Side-chain replacements in a nanobody against a Legionella phage-related protein

The target, a phage-related protein from Legionella or possibly one domain of it: MYLRKILTAVFYRKPNGIEPVRAWLKLLSKSDKKIIGEDIREVEYHWPIGMPKVKYLDKKLWEVRSDVTENKTARIFFTTDKNNMILLHGLFKKSRKTPPKDLEIAHERKDNALKSGGG

The starting nanobody: EVQLQASGGGLVQAGGSLRLSCAASGSLNDFTVMAWYRQSPGKERELVAKSDGDFTHYADSVKGRFTISNDAAKNTVDLQMNSLKPEDTAVYYCNAIIFYKDDDGNSQEDVWGQGTQVTVSS

Backbone model:
């Protein structure tokens, strides 16, 4: 079977050049990064994909979920634009619901990314 | 409650063209990915193309020859098939995967249309 990416994961870049998800990933252990990377790759090759790996949140906003070490769950918000999977915001959650502030950050970055993609 | 109706199949000579159309009855207001699959006798059903109206993805065997296009106003997805080859002979099926928003998780629907036969003669 020839496996080709359906989406290509790219990092959202702020106007100041910082890529928040890349910076966040650099702070993680090697084991946690590997698990998250494998889950992102699954989305790249098998899009569209739903629960339990990926949750649909709103128009053009998705969350990939990774059960990593130490009973933590990583949540990485993303949007799609053409064949890109744009990684917007990452966090660890110890509770079931995403804090409203993190969801707001994800929506704002999604809107910014899609405006730039349309340009 | 969403139903898909595929049409446009037929007999065509090698090198010819056909346009398949898939019409959805019902609401596609949520996020939807439309696809075309095909199945030849004795083979597994294989993906031909898929799209949400923005991204597109094609099987290697049809890339450059087939074009998927969505018309949200008409609730249709079409497959323009050019430079047809005998190996494109198959029953073609349209498919929709529909995602719904909810608070704790999401629901999805996987809907299939009836097949339409495409036969390419040499």
């Amino acid at each position: 079977m020839y496996l080709r990416k359906i989406l290509t994961a790219v990092f959202y870049r702020k106007p100041n050049g910082i890529e928040p998800v890349r910076a966040w990933l650099k702070l993680l252990s090697k084991s946690d990064k590997k698990i998250i990377g494998e889950d992102i790759r699954e989305v790249e090759y098998h899009w569209p994909i739903g629960m339990p790996k990926v949750k649909y949140l709103d128009k053009k906003l998705w969350e990939v979920r990774s059960d990593v070490t130490e009973n933590k769950t990583a949540r990485i918000f993303f949007t799609t634009d053409k064949n890109n999977m744009i990684l917007l915001h990452g966090l660890f959650k110890k509770s079931r619901k995403t804090p409203p502030k993190d969801l707001e950050i994800a929506h704002e970055r999604k809107d910014n990314a899609l405006k730039s993609g349309g340009g | 409650e969403v139903q898909l109706q595929a049409s446009g199949g037929g007999l065509v000579q090698a090198g010819g063209s056909l346009r398949l159309s898939c019409a959805a009855s019902g609401s596609l207001n949520d996020f939807t990915v439309m696809a075309w699959y095909r199945q030849s006798p004795g083979k597994e059903r294989e993906l031909v193309a898929k799209s949400d109206g923005d991204f597109t993805h094609y099987a290697d065997s049809v890339k450059g020859r087939f074009t998927i296009s969505n018309d949200a106003a008409k609730n249709t997805v079409d497959l323009q098939m050019n430079s047809l080859k005998p190996e494109d002979t198959a029953v073609y099926y349209c498919n929709a995967i529909i995602f719904y928003k909810d608070d704790d998780g999401n629901s999805q629907e996987d809907v299939w249309g009836q097949g339409t036969q495409v036969t390419v003669s040499s």

The site combines strand residues of the target, including Tyr56 and Trp62, with loops carrying Ile6, Trp47, Pro48, Lys59, Lys60, Lys82 and Asn83. Numbering is sequential along each chain rather than by an antibody scheme. All structures and outcomes here come from computation, and no affinity has been measured. Each variant is compared with the baseline, the best design up to that point.

Replacing Phe31 with Lys in CDR1 is predicted to be very damaging. The phenyl ring rests against the target's Trp47, Tyr56 and Trp62, and the lysine variant has no reliable pose. A positive charge is probably unwelcome so near the target's Lys59 and Lys60.

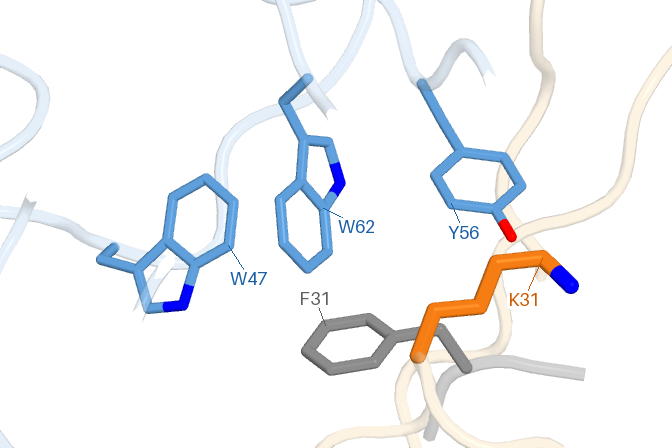
Phe31 to Lys by target Trp47, Tyr56 and Trp62, with the old side chain gray, the new one orange and target residues blue. Each close-up shows one of several predicted models, with close polar atoms joined by dashes; the discussion ignores those that don't recur across predictions.

With Phe99 to Trp and Asn106 to Asp, both in CDR3, predicted affinity decreases sharply. Phe99 sits among the target's Pro48, Ile49, Gly50, Tyr56 and Trp62, while Asn106 only grazes the target. The variant cannot be placed with confidence. The larger indole may not fit, though the aspartate could also contribute.

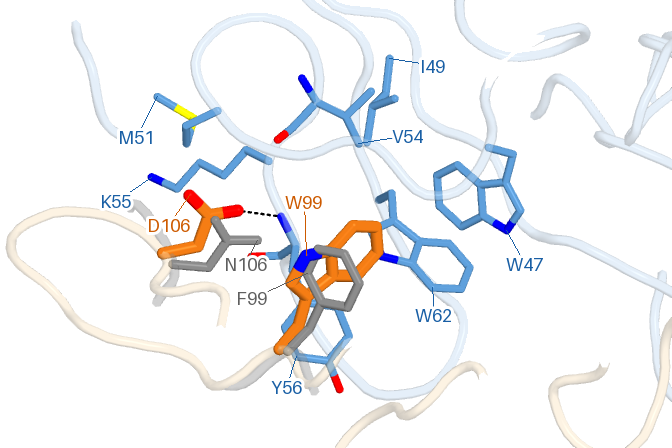
Phe99 to Trp and Asn106 to Asp, with target residues including Trp47, Ile49, Tyr56 and Trp62.

Phe55 to Gly, in CDR2, is predicted to bind far worse. The ring lies against the target's Ile6, Trp47, Lys82 and Asn83, and without it no convincing complex forms in the model. Glycine presumably leaves this surface uncovered and may loosen the loop.

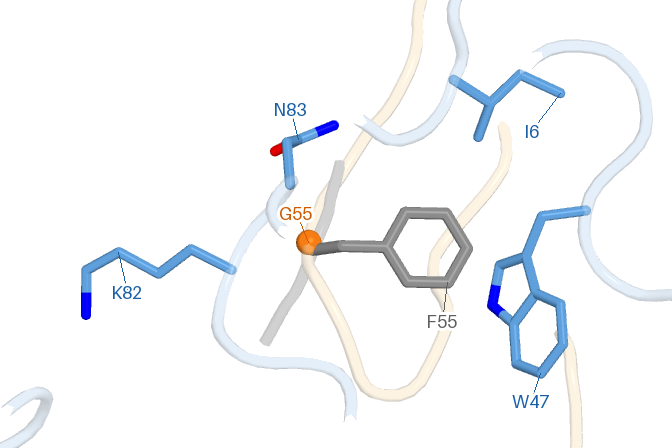
Phe55 to Gly, laid onto the baseline pose, with target Ile6, Trp47, Lys82 and Asn83.

The pair Val33 to Leu and Asp54 to Gly brings a large decrease in predicted affinity. Val33, in CDR1, touches the target's Pro48. Asp54, in CDR2, forms a salt bridge with the target's Lys60 and a hydrogen bond to its Lys82 backbone, despite the like charge of target Asp81 nearby. Glycine can supply neither side-chain bond, but the pose is uncertain and the leucine may share the blame.

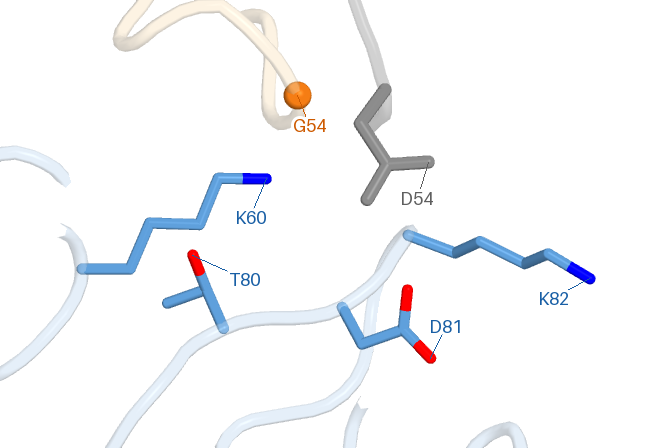
Asp54 to Gly, with target Lys60, Thr80, Asp81 and Lys82.

Val33 to Leu with Asp103 to Arg is predicted to bind much worse, with no dependable pose. Asp103, in CDR3, hydrogen-bonds through its backbone to the target's Lys55, and arginine could bring repulsion there. Leucine recurs from the previous variant, which hints that its shape suits the target's Pro48 poorly, although it is never tested alone.

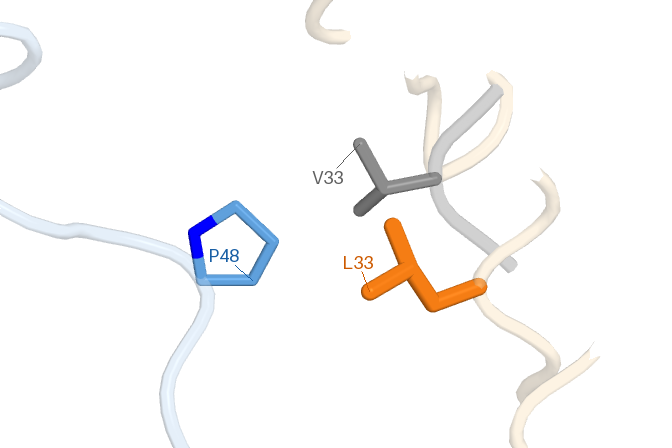
Val33 to Leu beside target Pro48.

Val33 to Phe with Asp104 to Ser is predicted to be advantageous, and both enter the baseline. Where valine reaches only the target's Pro48, phenylalanine also meets Trp47 and Trp62. The binder's Phe31 gives up those tryptophans and now touches the target's Lys59. In CDR3, Asp104 only brushes the target's Arg96, and serine makes no lasting contact. The added aromatic packing is the likelier source of the gain, though it is not isolated.

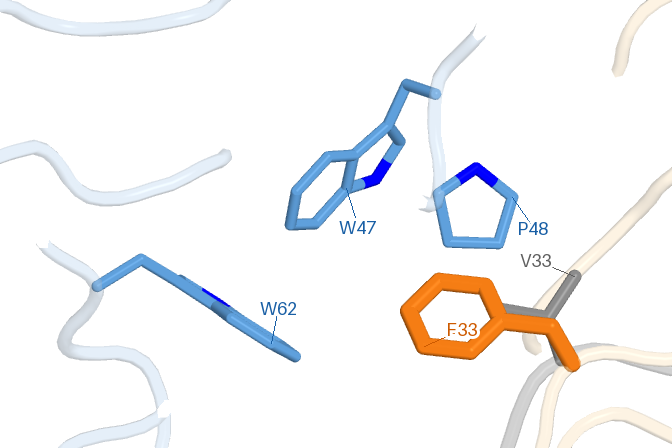
Val33 to Phe, with target Trp47, Pro48 and Trp62.

Predicted affinity falls steeply with Phe33 to Pro and Phe99 to Lys. Both rings contact the target's Pro48 and Trp62, and the variant lacking them finds no secure position. Proline is short and constrains the backbone, while lysine brings charge to a largely nonpolar patch, so either could be responsible.

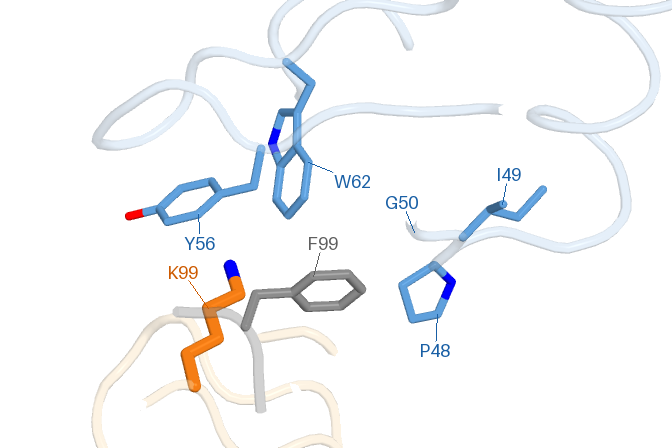
Phe99 to Lys, laid onto the baseline pose, with target Pro48, Ile49, Gly50, Tyr56 and Trp62.

A variant with Lys50 to Arg and Asp54 to Glu, both in CDR2, is predicted to bind worse. Lys50 touches the target's Ile6 and hydrogen-bonds to its Trp47 backbone, whereas arginine lies against Pro48 instead. Glutamate keeps the salt bridge to the target's Lys60 but loses the packing and hydrogen bond with Lys82. Its extra methylene may carry the carboxylate too far, though the two effects are not separated.

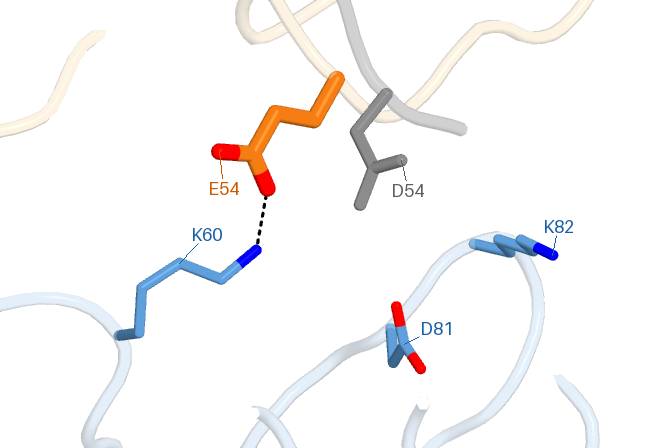
Asp54 to Glu, with target Lys60, Asp81 and Lys82.

Phe33 to Asp together with Lys50 to Met is predicted to be highly damaging, and the model settles on no clear pose. Aspartate would put a charge where the ring meets the target's Trp47, Pro48 and Trp62. Methionine cannot donate the hydrogen bond that lysine makes to the target's Trp47 backbone. Both are plausible costs.

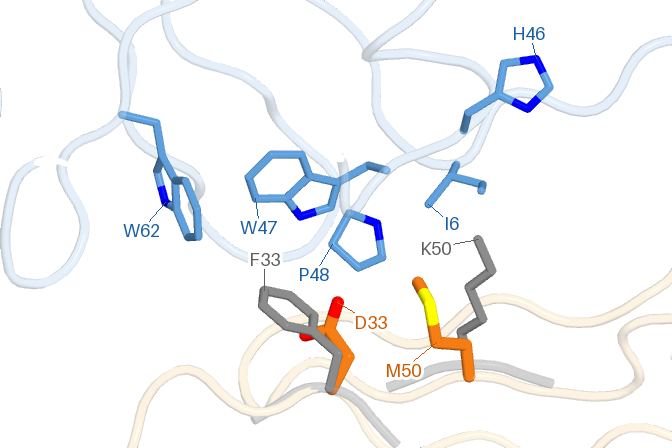
Phe33 to Asp and Lys50 to Met, laid onto the baseline pose, with target Ile6, Trp47, Pro48 and Trp62.

With Phe31 to Glu, predicted affinity increases, and the replacement is carried forward. In the baseline, Phe31 lies against the target's Tyr56, Lys59 and Lys60. Glutamate packs against Tyr56 and Trp62 and accepts a hydrogen bond from the Lys60 backbone. An acid seems to suit this lysine-rich edge, consistent with the earlier result for lysine, and Phe33 may have made a ring here unnecessary.

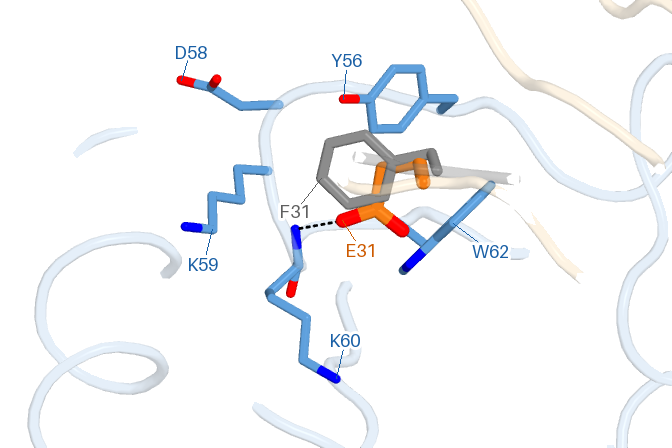
Phe31 to Glu, with target Tyr56, Asp58, Lys59, Lys60 and Trp62.

His57 to Val, in CDR2, is predicted to bind worse. Histidine lies against the target's Arg4 and Ile6, while valine touches Tyr2 instead. The short, branched side chain probably covers this stretch less well than the flat ring.

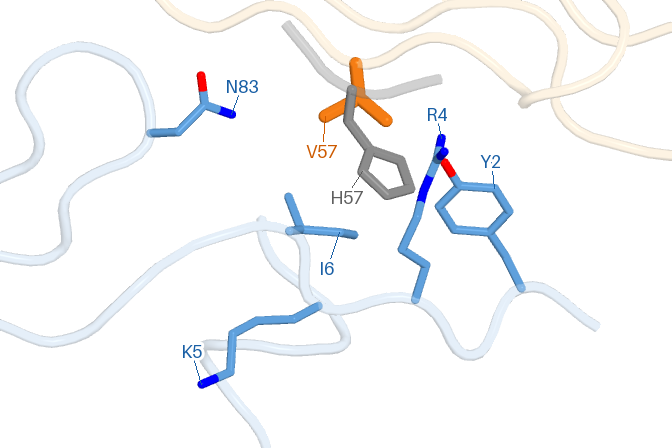
His57 to Val, with target Tyr2, Arg4 and Ile6.

Combining Phe55 to Gln with Asn106 to Phe lowers predicted affinity greatly and leaves the pose unresolved. Glutamine is a polar substitute for the ring against the target's Ile6 and Trp47. In this baseline Asn106 packs against the target's Lys55 and Tyr56 and hydrogen-bonds to the Tyr56 backbone, which a phenyl side chain cannot do. The result agrees with the glycine variant at binder position 55, but either replacement could matter.

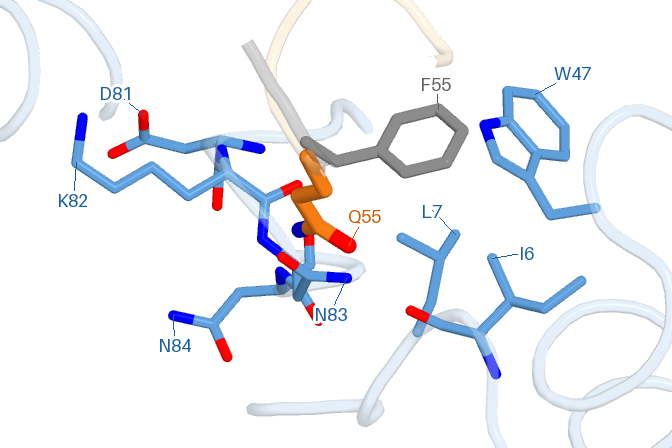
Phe55 to Gln, laid onto the baseline pose, with target Ile6, Trp47, Lys82 and Asn83.

Thr56 to Leu with Gly105 to Asp is predicted to be tolerated, with about the same binding, so the baseline stands. CDR2 position 56 hydrogen-bonds to the target's Asn83 through its backbone, and leucine preserves this. Neither residue at CDR3 position 105 makes a persistent contact.

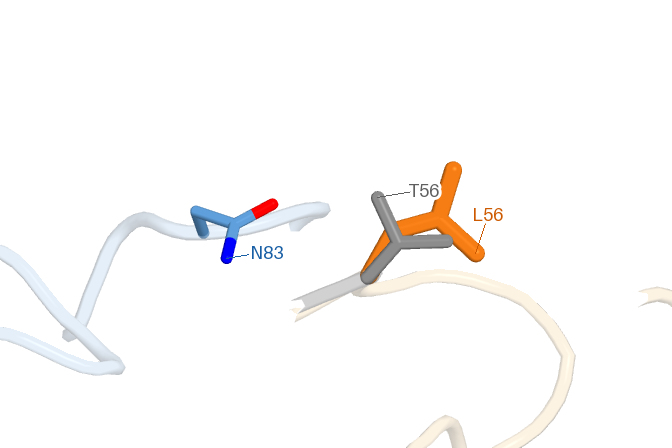
Thr56 to Leu beside target Asn83.

For Thr56 to Asp with His57 to Arg, the prediction is much weaker binding and no trustworthy pose. Aspartate could in principle keep the backbone bond to the target's Asn83. Arginine, however, would replace the ring against the target's Arg4 and Ile6 with a positive charge. Repulsion is a reasonable guess, without ruling out the aspartate.

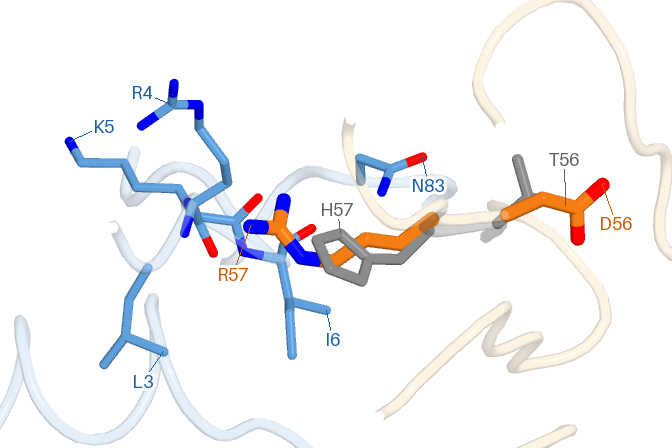
Thr56 to Asp and His57 to Arg, laid onto the baseline pose, with target Arg4, Lys5, Ile6 and Asn83.

Lys50 to Arg with Thr56 to Leu is predicted to bind better, and both are kept. Arginine again trades the contacts with the target's Ile6 and Trp47 for packing against Pro48, and leucine retains the backbone bond to Asn83. The binder's Phe55 gains the target's Leu7 and loses Lys82. These exchanges do not clearly explain the gain, and neither replacement is tested alone. The result does suggest that Glu54 was the liability in the earlier arginine variant, although that baseline differed.

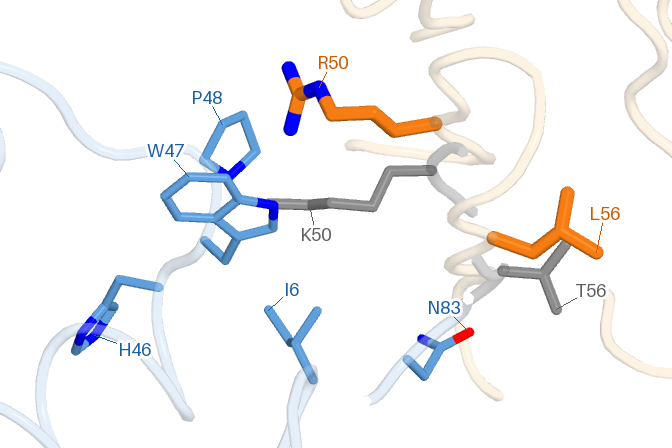
Lys50 to Arg and Thr56 to Leu, with target Ile6, Trp47, Pro48 and Asn83.

The best design carries Phe31 to Glu, Val33 to Phe, Lys50 to Arg, Thr56 to Leu and Asp104 to Ser. It is predicted to bind far better than the start, with a confidently modelled interface.

Its sequence: EVQLQASGGGLVQAGGSLRLSCAASGSLNDETFMAWYRQSPGKERELVARSDGDFLHYADSVKGRFTISNDAAKNTVDLQMNSLKPEDTAVYYCNAIIFYKDDSGNSQEDVWGQGTQVTVSS

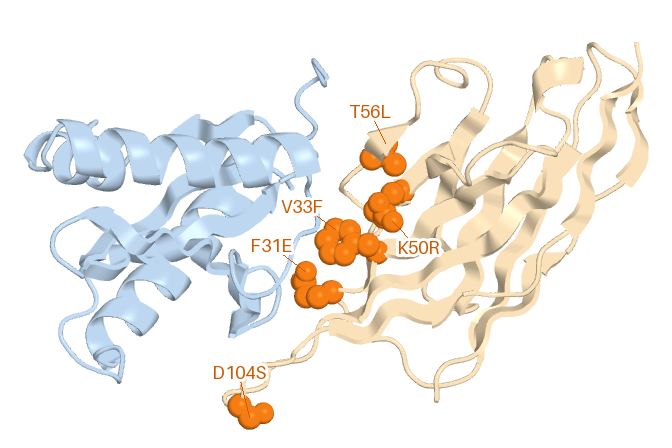
The final complex, target pale blue and binder pale orange, with side chains that differ from the start as orange spheres.

For this target, the predictions favor an aromatic center with acidic residues around it. Binder Phe33 and Phe99 cover the target's Pro48 and Trp62 and their neighbors, while Phe55 covers Ile6, Leu7 and Trp47. Binder Glu31 and Asp54 suit the target's Lys60 loop, and Asp54 also holds the Lys82 backbone. In the final model, binder Asp30, Asp60 and Lys101 form salt bridges with target Lys59, Arg4 and Asp58 respectively, though these positions are never varied. Histidine is favored at binder position 57, as is Arg50 paired with Leu56, whose contact with the target is through its backbone.

The predictions argue against lysine at binder position 31, glycine at 55 and valine at 57. Less certainly, because they come in pairs, they also disfavor replacing Asp54, placing arginine at 57, enlarging Phe99, using leucine or proline at 33, and exchanging any of the central phenylalanines for a polar or charged side chain.